Researcher: This site is a helical surface crowded with arginines, with small nonpolar patches between them. How does a minibinder accommodate all that positive charge and still bury some hydrocarbon? The target is a phosphoribosyltransferase domain-containing protein from Streptomycetaceae.

Target sequence: MIRAVPGHHLAHPDHHLVSPDPGSDVTTRIEAPATGAFTIVMRDDTSYCVRTLGRAPAGCGTVSPGGSAPAVAEAYRAFQRDLRDALRTVVPRPGGLRFHLVDAHRLELAVRRRVTGGPPVSLDPLLDRAVRPLRVSRGFLLGGRRQVGLVPRPGAAPIRDQIASLPPDPAGRGYTLIEDDIATGGTVAAVIRLFQDTGRRVRHVIPGIRLGGSAHSPILGAAVDPVLHYRTAAGPDGPALELLDPRNFLLGLSGLVVRLPDGTWGRTPYWLPFVRTSARLGSPTGADREFAALMLEANARFVARVDQLLRRTLRVADLRPDARRPLLSLGMAEPGEPVISVLRKLQTGMDSWSELIAEVEERGTDVPAGSAAR

Starting binder: MSEEKKFDPKDIKKYDKALEDLVESMDELEKIAKKEGLSEDELERLQLQLKFIFDDVVDEIYS

Modelled complex:
Amino acid sequence: MIRAVPGHHLAHPDHHLVSPDPGSDVTTRIEAPATGAFTIVMRDDTSYCVRTLGRAPAGCGTVSPGGSAPAVAEAYRAFQRDLRDALRTVVPRPGGLRFHLVDAHRLELAVRRRVTGGPPVSLDPLLDRAVRPLRVSRGFLLGGRRQVGLVPRPGAAPIRDQIASLPPDPAGRGYTLIEDDIATGGTVAAVIRLFQDTGRRVRHVIPGIRLGGSAHSPILGAAVDPVLHYRTAAGPDGPALELLDPRNFLLGLSGLVVRLPDGTWGRTPYWLPFVRTSARLGSPTGADREFAALMLEANARFVARVDQLLRRTLRVADLRPDARRPLLSLGMAEPGEPVISVLRKLQTGMDSWSELIAEVEERGTDVPAGSAAR
Amino acid sequence: MSEEKKFDPKDIKKYDKALEDLVESMDELEKIAKKEGLSEDELERLQLQLKFIFDDVVDEIYS
Repeated sequence: MIRAVPGHHLAHPDHHLVSPDPGSDVTTRIEAPATGAFTIVMRDDTSYCVRTLGRAPAGCGTVSPGGSAPAVAEAYRAFQRDLRDALRTVVPRPGGLRFHLVDAHRLELAVRRRVTGGPPVSLDPLLDRAVRPLRVSRGFLLGGRRQVGLVPRPGAAPIRDQIASLPPDPAGRGYTLIEDDIATGGTVAAVIRLFQDTGRRVRHVIPGIRLGGSAHSPILGAAVDPVLHYRTAAGPDGPALELLDPRNFLLGLSGLVVRLPDGTWGRTPYWLPFVRTSARLGSPTGADREFAALMLEANARFVARVDQLLRRTLRVADLRPDARRPLLSLGMAEPGEPVISVLRKLQTGMDSWSELIAEVEERGTDVPAGSAAR
Repeated sequence: MSEEKKFDPKDIKKYDKALEDLVESMDELEKIAKKEGLSEDELERLQLQLKFIFDDVVDEIYS
């Protein structure tokens, strides 16, 4: 019996692969497309996400390299494709929408190659193996596009205490900061100032990816040495280049840190009702609901597939504490509910949840500037 | 590692050249497999398995 396979095995890739050279210390320049085009840069965070699922307290411990991990990884890459398809639907651009998928392992090695000075400290969880982490994030307000400055990641110590616990630099070589990406440099500048406040000097910054501007322009006197540098011409419609990690669009795995009505911090996906995707992408605000509907469906497909592969039902109580807290705090779910059921409830109740969260945002903008210590 | 020891870049980089060579070997295996006619689905599956092996090695040597 002979099995014929149609020519669709040659299906057009939905992205351009970017593979940093781990043996090179020379910055790779990547040209942005012509006017009217938009490039979205994504790290392929598949391995990180599958390993994170395997460490979850409540039953993804059966995810292993020889077991279900390859199948779960395939499901996650299908989610990445669903995300790119959703973005193509809601971010229309005359010159085209392009995706660059960056190899996270090669990026990590190329970043590590550049560490030559004093103690390295990583601001990014994909770039912190055998490197001291500084667990910080930009905080966001629910329902909107507003940031509230630099905060500790949920569960981490105050930022000042984290810096105080770093290894000393007695040779005076200066600390090295590692970051996934830099656009304006505002986050890195804020961190450098916190080091300075304690008498610590930052001399080098190694971003995996620098977006726009000059590749090597220093930040507060620290030399900057990116692995990849994306140059772009700003278009009449705003920025033509953005970095988005796919995990930030998946419930339970998102790194997005959001302030809750009770003043605590949780993690939410980067779509309605939690935040407005349009503020990041320059898309029409009317598209935010369509994008959220597409993301709720993509999340549901992923969860259904994982439930099937692991022969169990993922429940809200199984999520990491900081990921389940928004659902519980906002009354969206009970701990015993299946995650897929919650996704369906959000899908049918989107208008009601969006209105409620908009009211909460209008009331709860009063967090003082010093709250970053929390 | 000891929180009281000063950091030396050579300590964190001692395996890095070998890990770079491993990535190059994984690249070569993927190239050969593609030339030998593995489908795009088979190549994606191979790539994922190699990346998990790489992660397990890195976690072991840096644990």

Modeller: The binder lays its second and third helices across the site, offering carboxylates to the arginines and nonpolar side chains to the patches. All structures and outcomes here are computed; none is measured.

Researcher: What happens in the first round, with E3W/D55S?

Modeller: It underperforms in silico by a wide margin and has no reliable pose. Binder Glu3 had no lasting contact, but Asp55 hydrogen-bonded to target Ser47 and His105 and formed a salt bridge with Arg129. Serine is shorter and uncharged, a plausible cause, though the tryptophan could contribute.

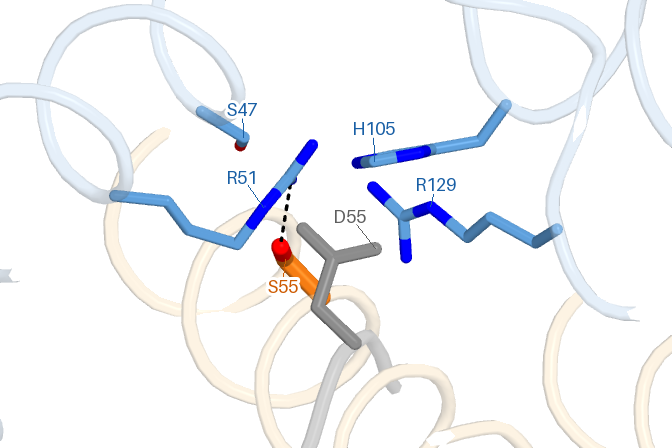
D55S beside target Ser47, Arg51, His105 and Arg129, with the old side chain gray, the new one orange and target residues blue. Only one of the repeated predictions is pictured each time, with dashes for its possible hydrogen bonds; a bond that most other predictions lack is treated as absent in the text.

Researcher: And K5F/D55E?

Modeller: This also underperforms badly in silico, with its placement uncertain. Binder Lys5 made no regular contact. Glutamate keeps the charge at position 55 but reaches farther, so that polar network may need aspartate's exact length. The phenylalanine's effect cannot be separated out.

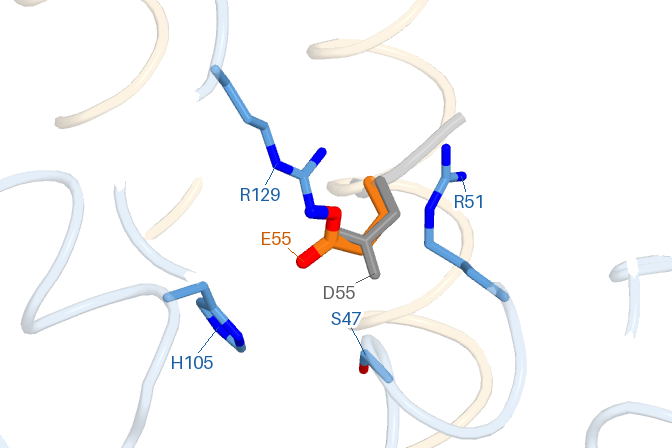
D55E with target Ser47, Arg51, His105 and Arg129.

Researcher: What about D56V/D59A?

Modeller: The pair heavily underperforms in silico. Binder Val56 rests against target Pro65, which Asp56 only grazed, but Ala59 gives up salt bridges to target Arg51 and Arg129. Binder Asp55 and Gln47 also lose hydrogen bonds. The added nonpolar contact, and a new salt bridge from binder Lys51 to target Asp44, apparently cannot compensate.

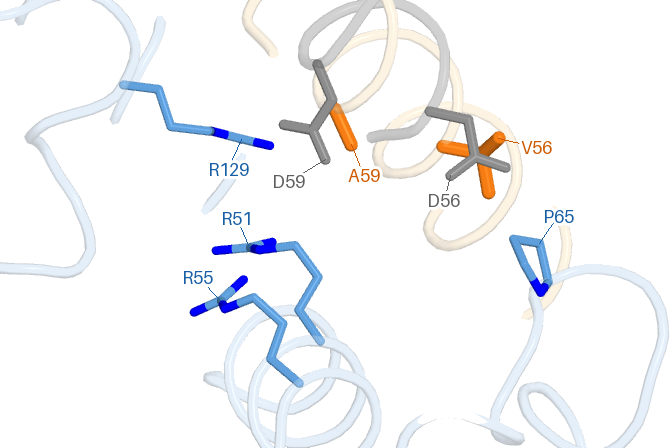
D59A and D56V with target Arg51, Arg55, Pro65 and Arg129.

Researcher: How does E3Q/E20Q fare?

Modeller: It underperforms sharply in silico, leaving no dependable pose. Binder Glu20 touched target Pro22 and paired with Arg113. Glutamine keeps the shape without the charge, and both substitutions make the binder less acidic, which probably suits this surface poorly.

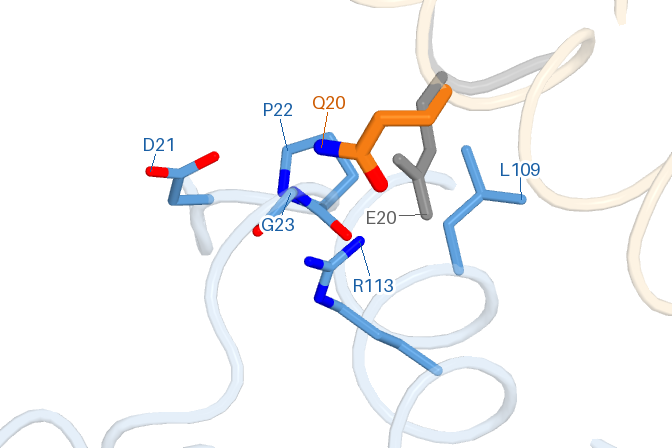
E20Q laid onto the earlier design's pose, near target Pro22, Leu109 and Arg113.

Researcher: V23N on its own?

Modeller: That single substitution greatly underperforms in silico, and the complex becomes uncertain. Binder Val23 lay against target Arg106. An arginine's stem offers nonpolar surface, and a small polar amide is probably a poor partner for it.

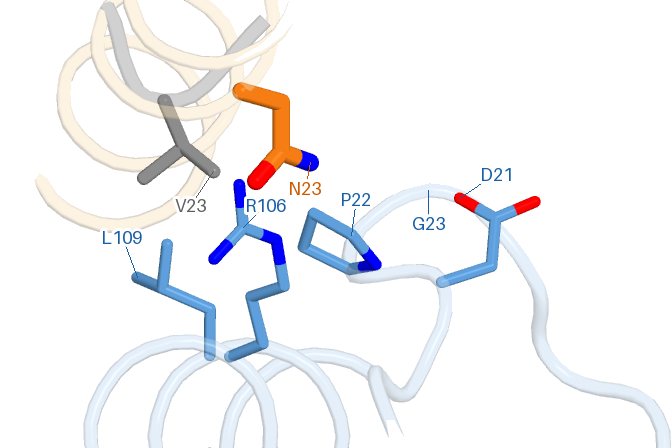
V23N laid onto the earlier design's pose, near target Pro22, Arg106 and Leu109.

Researcher: Next, D55E/D56F.

Modeller: In silico it underperforms severely, without a trustworthy pose. Binder position 55 is again lengthened, while a bulky ring replaces Asp56 near target Pro65. Glutamate has now fared poorly with different companions, which strengthens the suspicion about length without proving it.

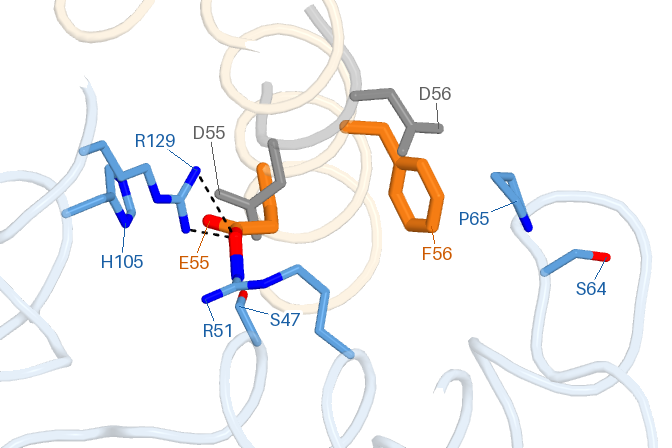
D55E and D56F with target Ser47, Arg51, Pro65, His105 and Arg129.

Researcher: What does E44D/F54V do?

Modeller: It underperforms by a large margin in silico and cannot be placed reliably. Binder Glu44 paired with target Arg77 and Arg81, while binder Phe54 covered target His105 and Leu109. Aspartate shortens the reach and valine removes an aromatic face; this round cannot tell which matters.

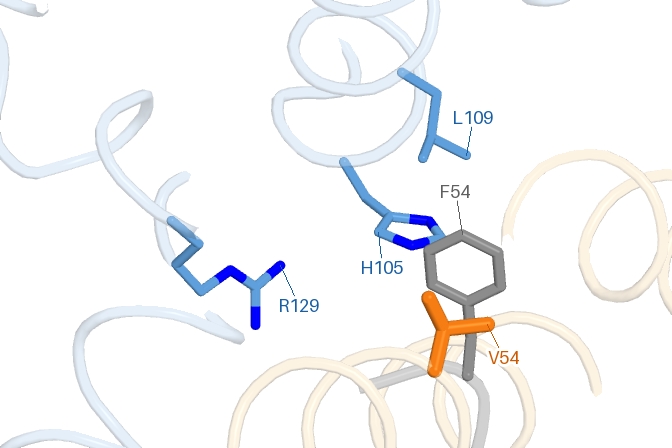
F54V with target His105, Leu109 and Arg129.

Researcher: And F7E/E20V/F54Q/D56V together?

Modeller: The set strongly underperforms in silico, with no convincing pose. It removes the binder's Phe7 ring from target Pro119 and Pro120, its Phe54 ring from target His105 and Leu109, and its Glu20 charge from target Arg113. Any of those losses, or Val56, could be responsible.

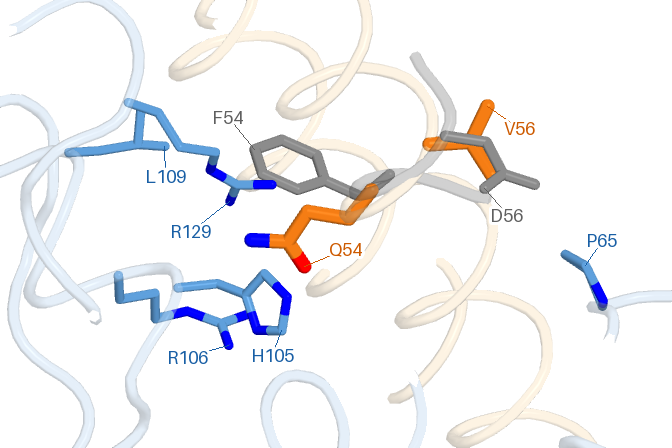
F54Q and D56V laid onto the earlier design's pose, near target Pro65, His105 and Leu109.

Researcher: How about D27E/F54V/D55T/D56F?

Modeller: It too underperforms heavily in silico, and its position is unresolved. Binder Asp27, which paired with target Arg106, grows longer, Phe54 loses its ring, Asp55 loses its charge and position 56 gains bulk. No individual cause can be assigned, and the starting design remains the current lead.

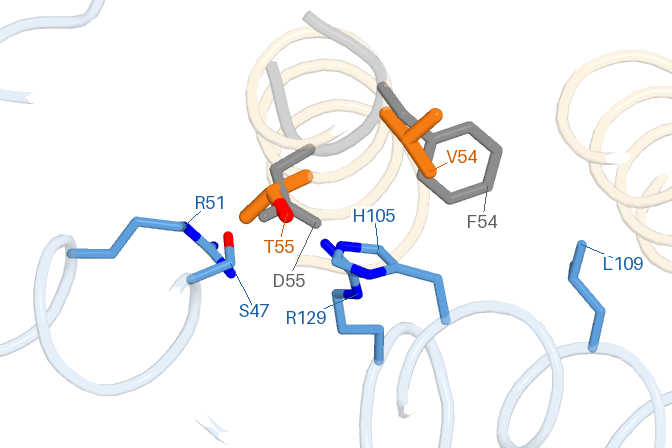
D55T and F54V laid onto the earlier design's pose, near target Ser47, Arg51, His105, Leu109 and Arg129.

Researcher: What happens with V23Y?

Modeller: It outperforms the start in silico and becomes the current lead. Where valine touched only target Arg106, binder Tyr23 spreads across target His105, Arg106 and Leu109 and hydrogen-bonds to Asp103, although binder Leu19 loses contact with target Leu109. Unlike asparagine, tyrosine puts its polar group at the end of a broad nonpolar ring, which probably suits this mixed patch.

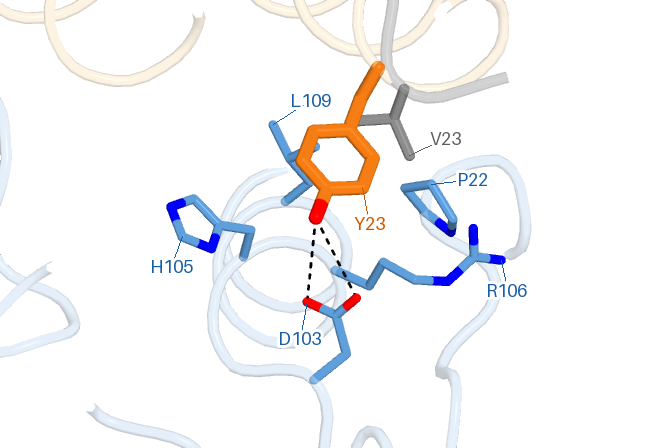
V23Y with target Asp103, His105, Arg106 and Leu109.

Researcher: And F7L/R45Y?

Modeller: Against the current lead it underperforms greatly in silico, with no credible pose. Binder Phe7 sat among target Pro119, Arg132, Leu166 and Pro167, whereas binder Arg45 only brushed target Glu74. Leucine may fit the prolines less well than a flat ring, but the tyrosine could also be at fault.

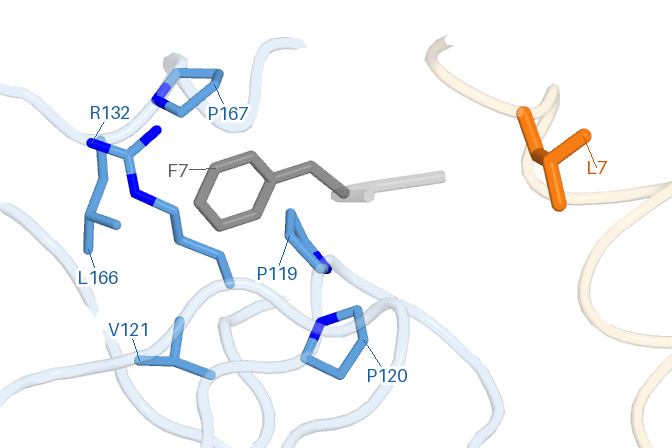
F7L laid onto the earlier design's pose, near target Pro119, Arg132, Leu166 and Pro167.

Researcher: What comes of I53A/Y62V?

Modeller: This pair outperforms in silico and is carried forward. Binder position 53 makes no lasting contact either way. Val62 gives up tyrosine's hydrogen bond to target Arg112, keeps Ala130 and adds Arg129. The pose shifts: binder Tyr15 hydrogen-bonds to target Glu108, binder Glu3 pairs with target Arg135, and binder Phe7 leaves target Pro119 and Pro167 and meets Val131. The smaller side chains may allow better seating, though neither earns separate credit.

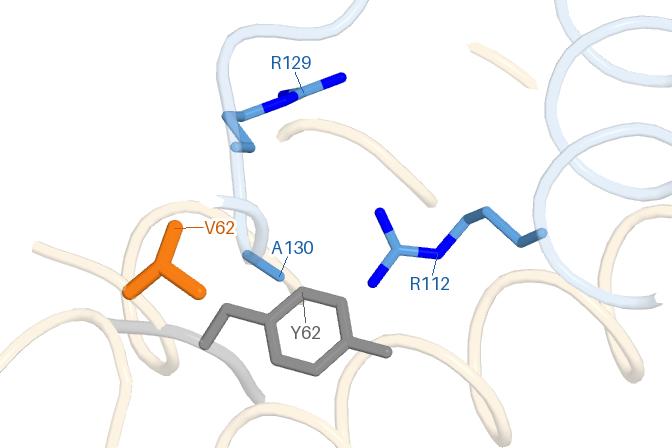
Y62V with target Arg112, Arg129 and Ala130.

Researcher: V57I?

Modeller: It roughly matches the current lead in silico and is not kept. Neither side chain engages the target. Elsewhere, small changes seem to cancel: binder Tyr15 gains a hydrogen bond to target Arg129, for example, while binder Asp59 loses its salt bridge there.

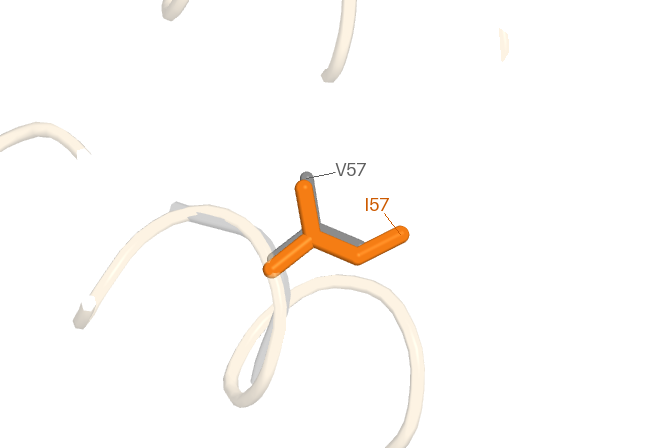
V57I, with no target residue close enough to be drawn.

Researcher: What about I12Q/K51R?

Modeller: It underperforms steeply in silico, and the pose is no longer reliable. Binder Ile12 touched target Ala130, while binder Lys51 paired with target Asp103 and lay against His105. Glutamine makes a nonpolar contact polar, and arginine's broader head may not fit where lysine did. Either could explain it.

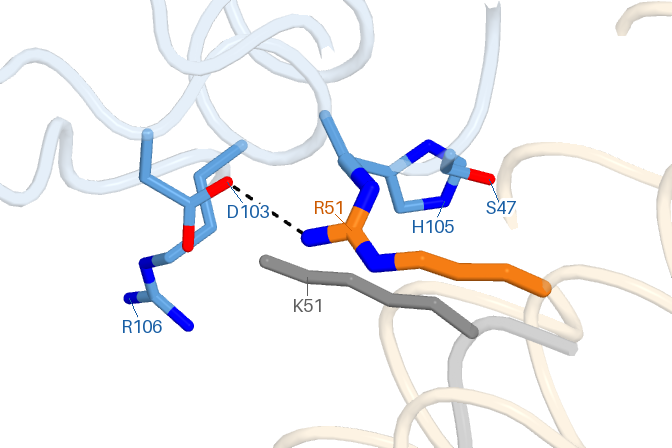
K51R with target Ser47, Asp103, His105 and Arg106.

Researcher: And D11V/E44D?

Modeller: That combination outperforms in silico, making it the current lead. Binder position 11 stays clear of the target. Asp44 keeps the salt bridge to target Arg77, and binder Leu48 now leans on that arginine, while binder Glu3 loses target Arg135 and binder Val62 loses target Arg129. These contacts hardly explain the gain. Still, Asp44 is tolerated here, which suggests F54V was the trouble in the earlier pairing, albeit in a different background.

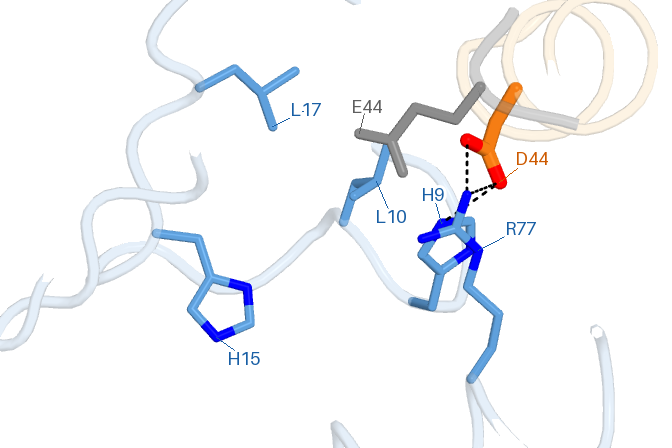
E44D with target His9, His15 and Arg77.

Researcher: How does K5E/I12V/Y23V/E24D do?

Modeller: It outperforms the current lead in silico and replaces it. Binder Glu5 and Asp24 have no lasting contacts, and Val12 only skims target Arg112 and Ala130. By now binder Tyr23 had lost its hydrogen bond; valine retains target Arg106 and Leu109, dropping Pro22, while binder Leu19 gains target His105. The extra negative charge may help, but the cause is unclear, and this does not show that valine beats tyrosine.

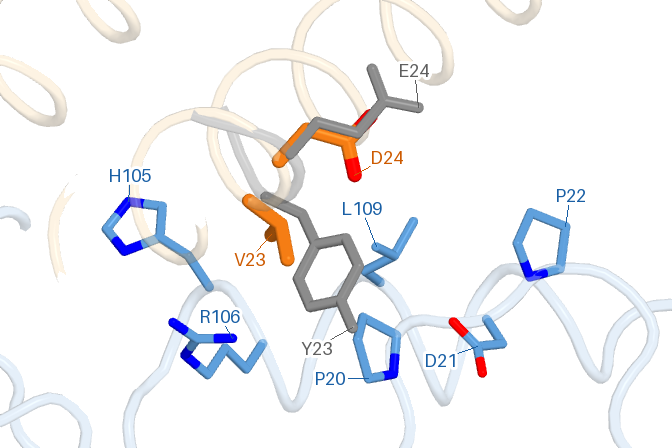
Y23V and E24D with target Pro22, His105, Arg106 and Leu109.

Researcher: What about L19F/L22F?

Modeller: It underperforms in silico by a long way. Binder Phe19 keeps target His105, Glu108 and Leu109 and adds Arg112, while binder Phe22 still touches target His105. However, binder Val23 and Met26 lose target Arg106, and binder Tyr15 no longer lies against target Glu108. The larger rings may prop the helix away from the surface.

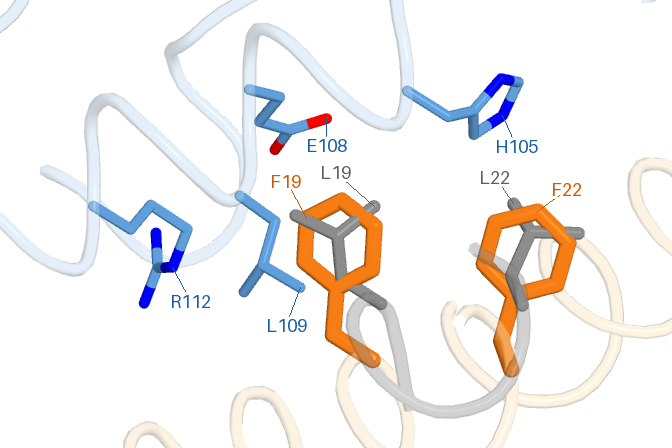
L19F and L22F with target His105, Glu108, Leu109 and Arg112.

Researcher: Which design comes out best overall?

Modeller: The one carrying K5E/D11V/I12V/E24D/E44D/I53A/Y62V, with position 23 back at valine. It far outperforms the start in silico, and its predicted interface is confident.

Final binder: MSEEEKFDPKVVKKYDKALEDLVDSMDELEKIAKKEGLSEDELDRLQLQLKFAFDDVVDEIVS

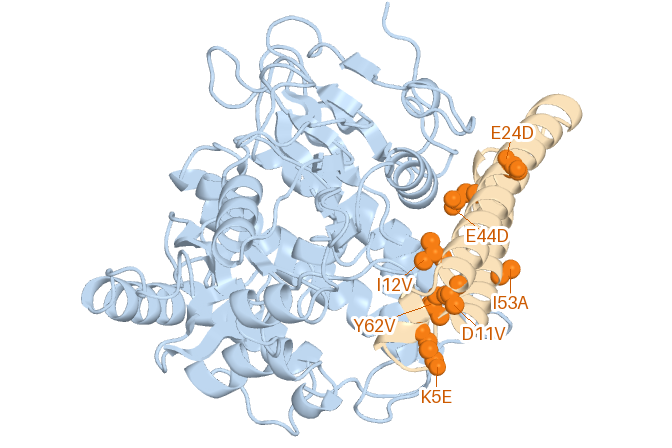
The whole final complex, with the target pale blue, the binder pale orange and side chains that differ from the start as orange spheres.

Researcher: So what does this target want from a binder?

Modeller: The predictions favor carboxylates around a nonpolar centre. Binder Asp55 meets target Ser47, Arg51 and Arg129, and every variant replacing it fared badly, though always with other substitutions. Further salt bridges run from binder Glu4 to target Arg132, Asp16 to Arg112, Glu20 to Arg113, Asp27 and Glu30 to Arg106, and Asp44 to Arg77. Binder Lys51 supplies the opposite charge for target Asp103.

In the centre, binder Leu19, Leu22, Val23 and Phe54 cover the patch formed by target His105, Arg106 and Leu109, with tyrosine also acceptable at 23. Binder rings anchor the edges: Phe7 along target Ala130 to Pro133, Tyr15 at Glu108, and Phe52 at Val50, Ala69 and Ala73. Smaller side chains at binder positions 53 and 62 are favored as a pair.

The clearest thing to avoid is a small polar residue such as asparagine at binder position 23. On evidence from combined substitutions, the predictions also discourage neutralizing the acids at 20, 55 or 59, lengthening Asp55, removing the rings at 7 or 54, and enlarging both leucines at 19 and 22.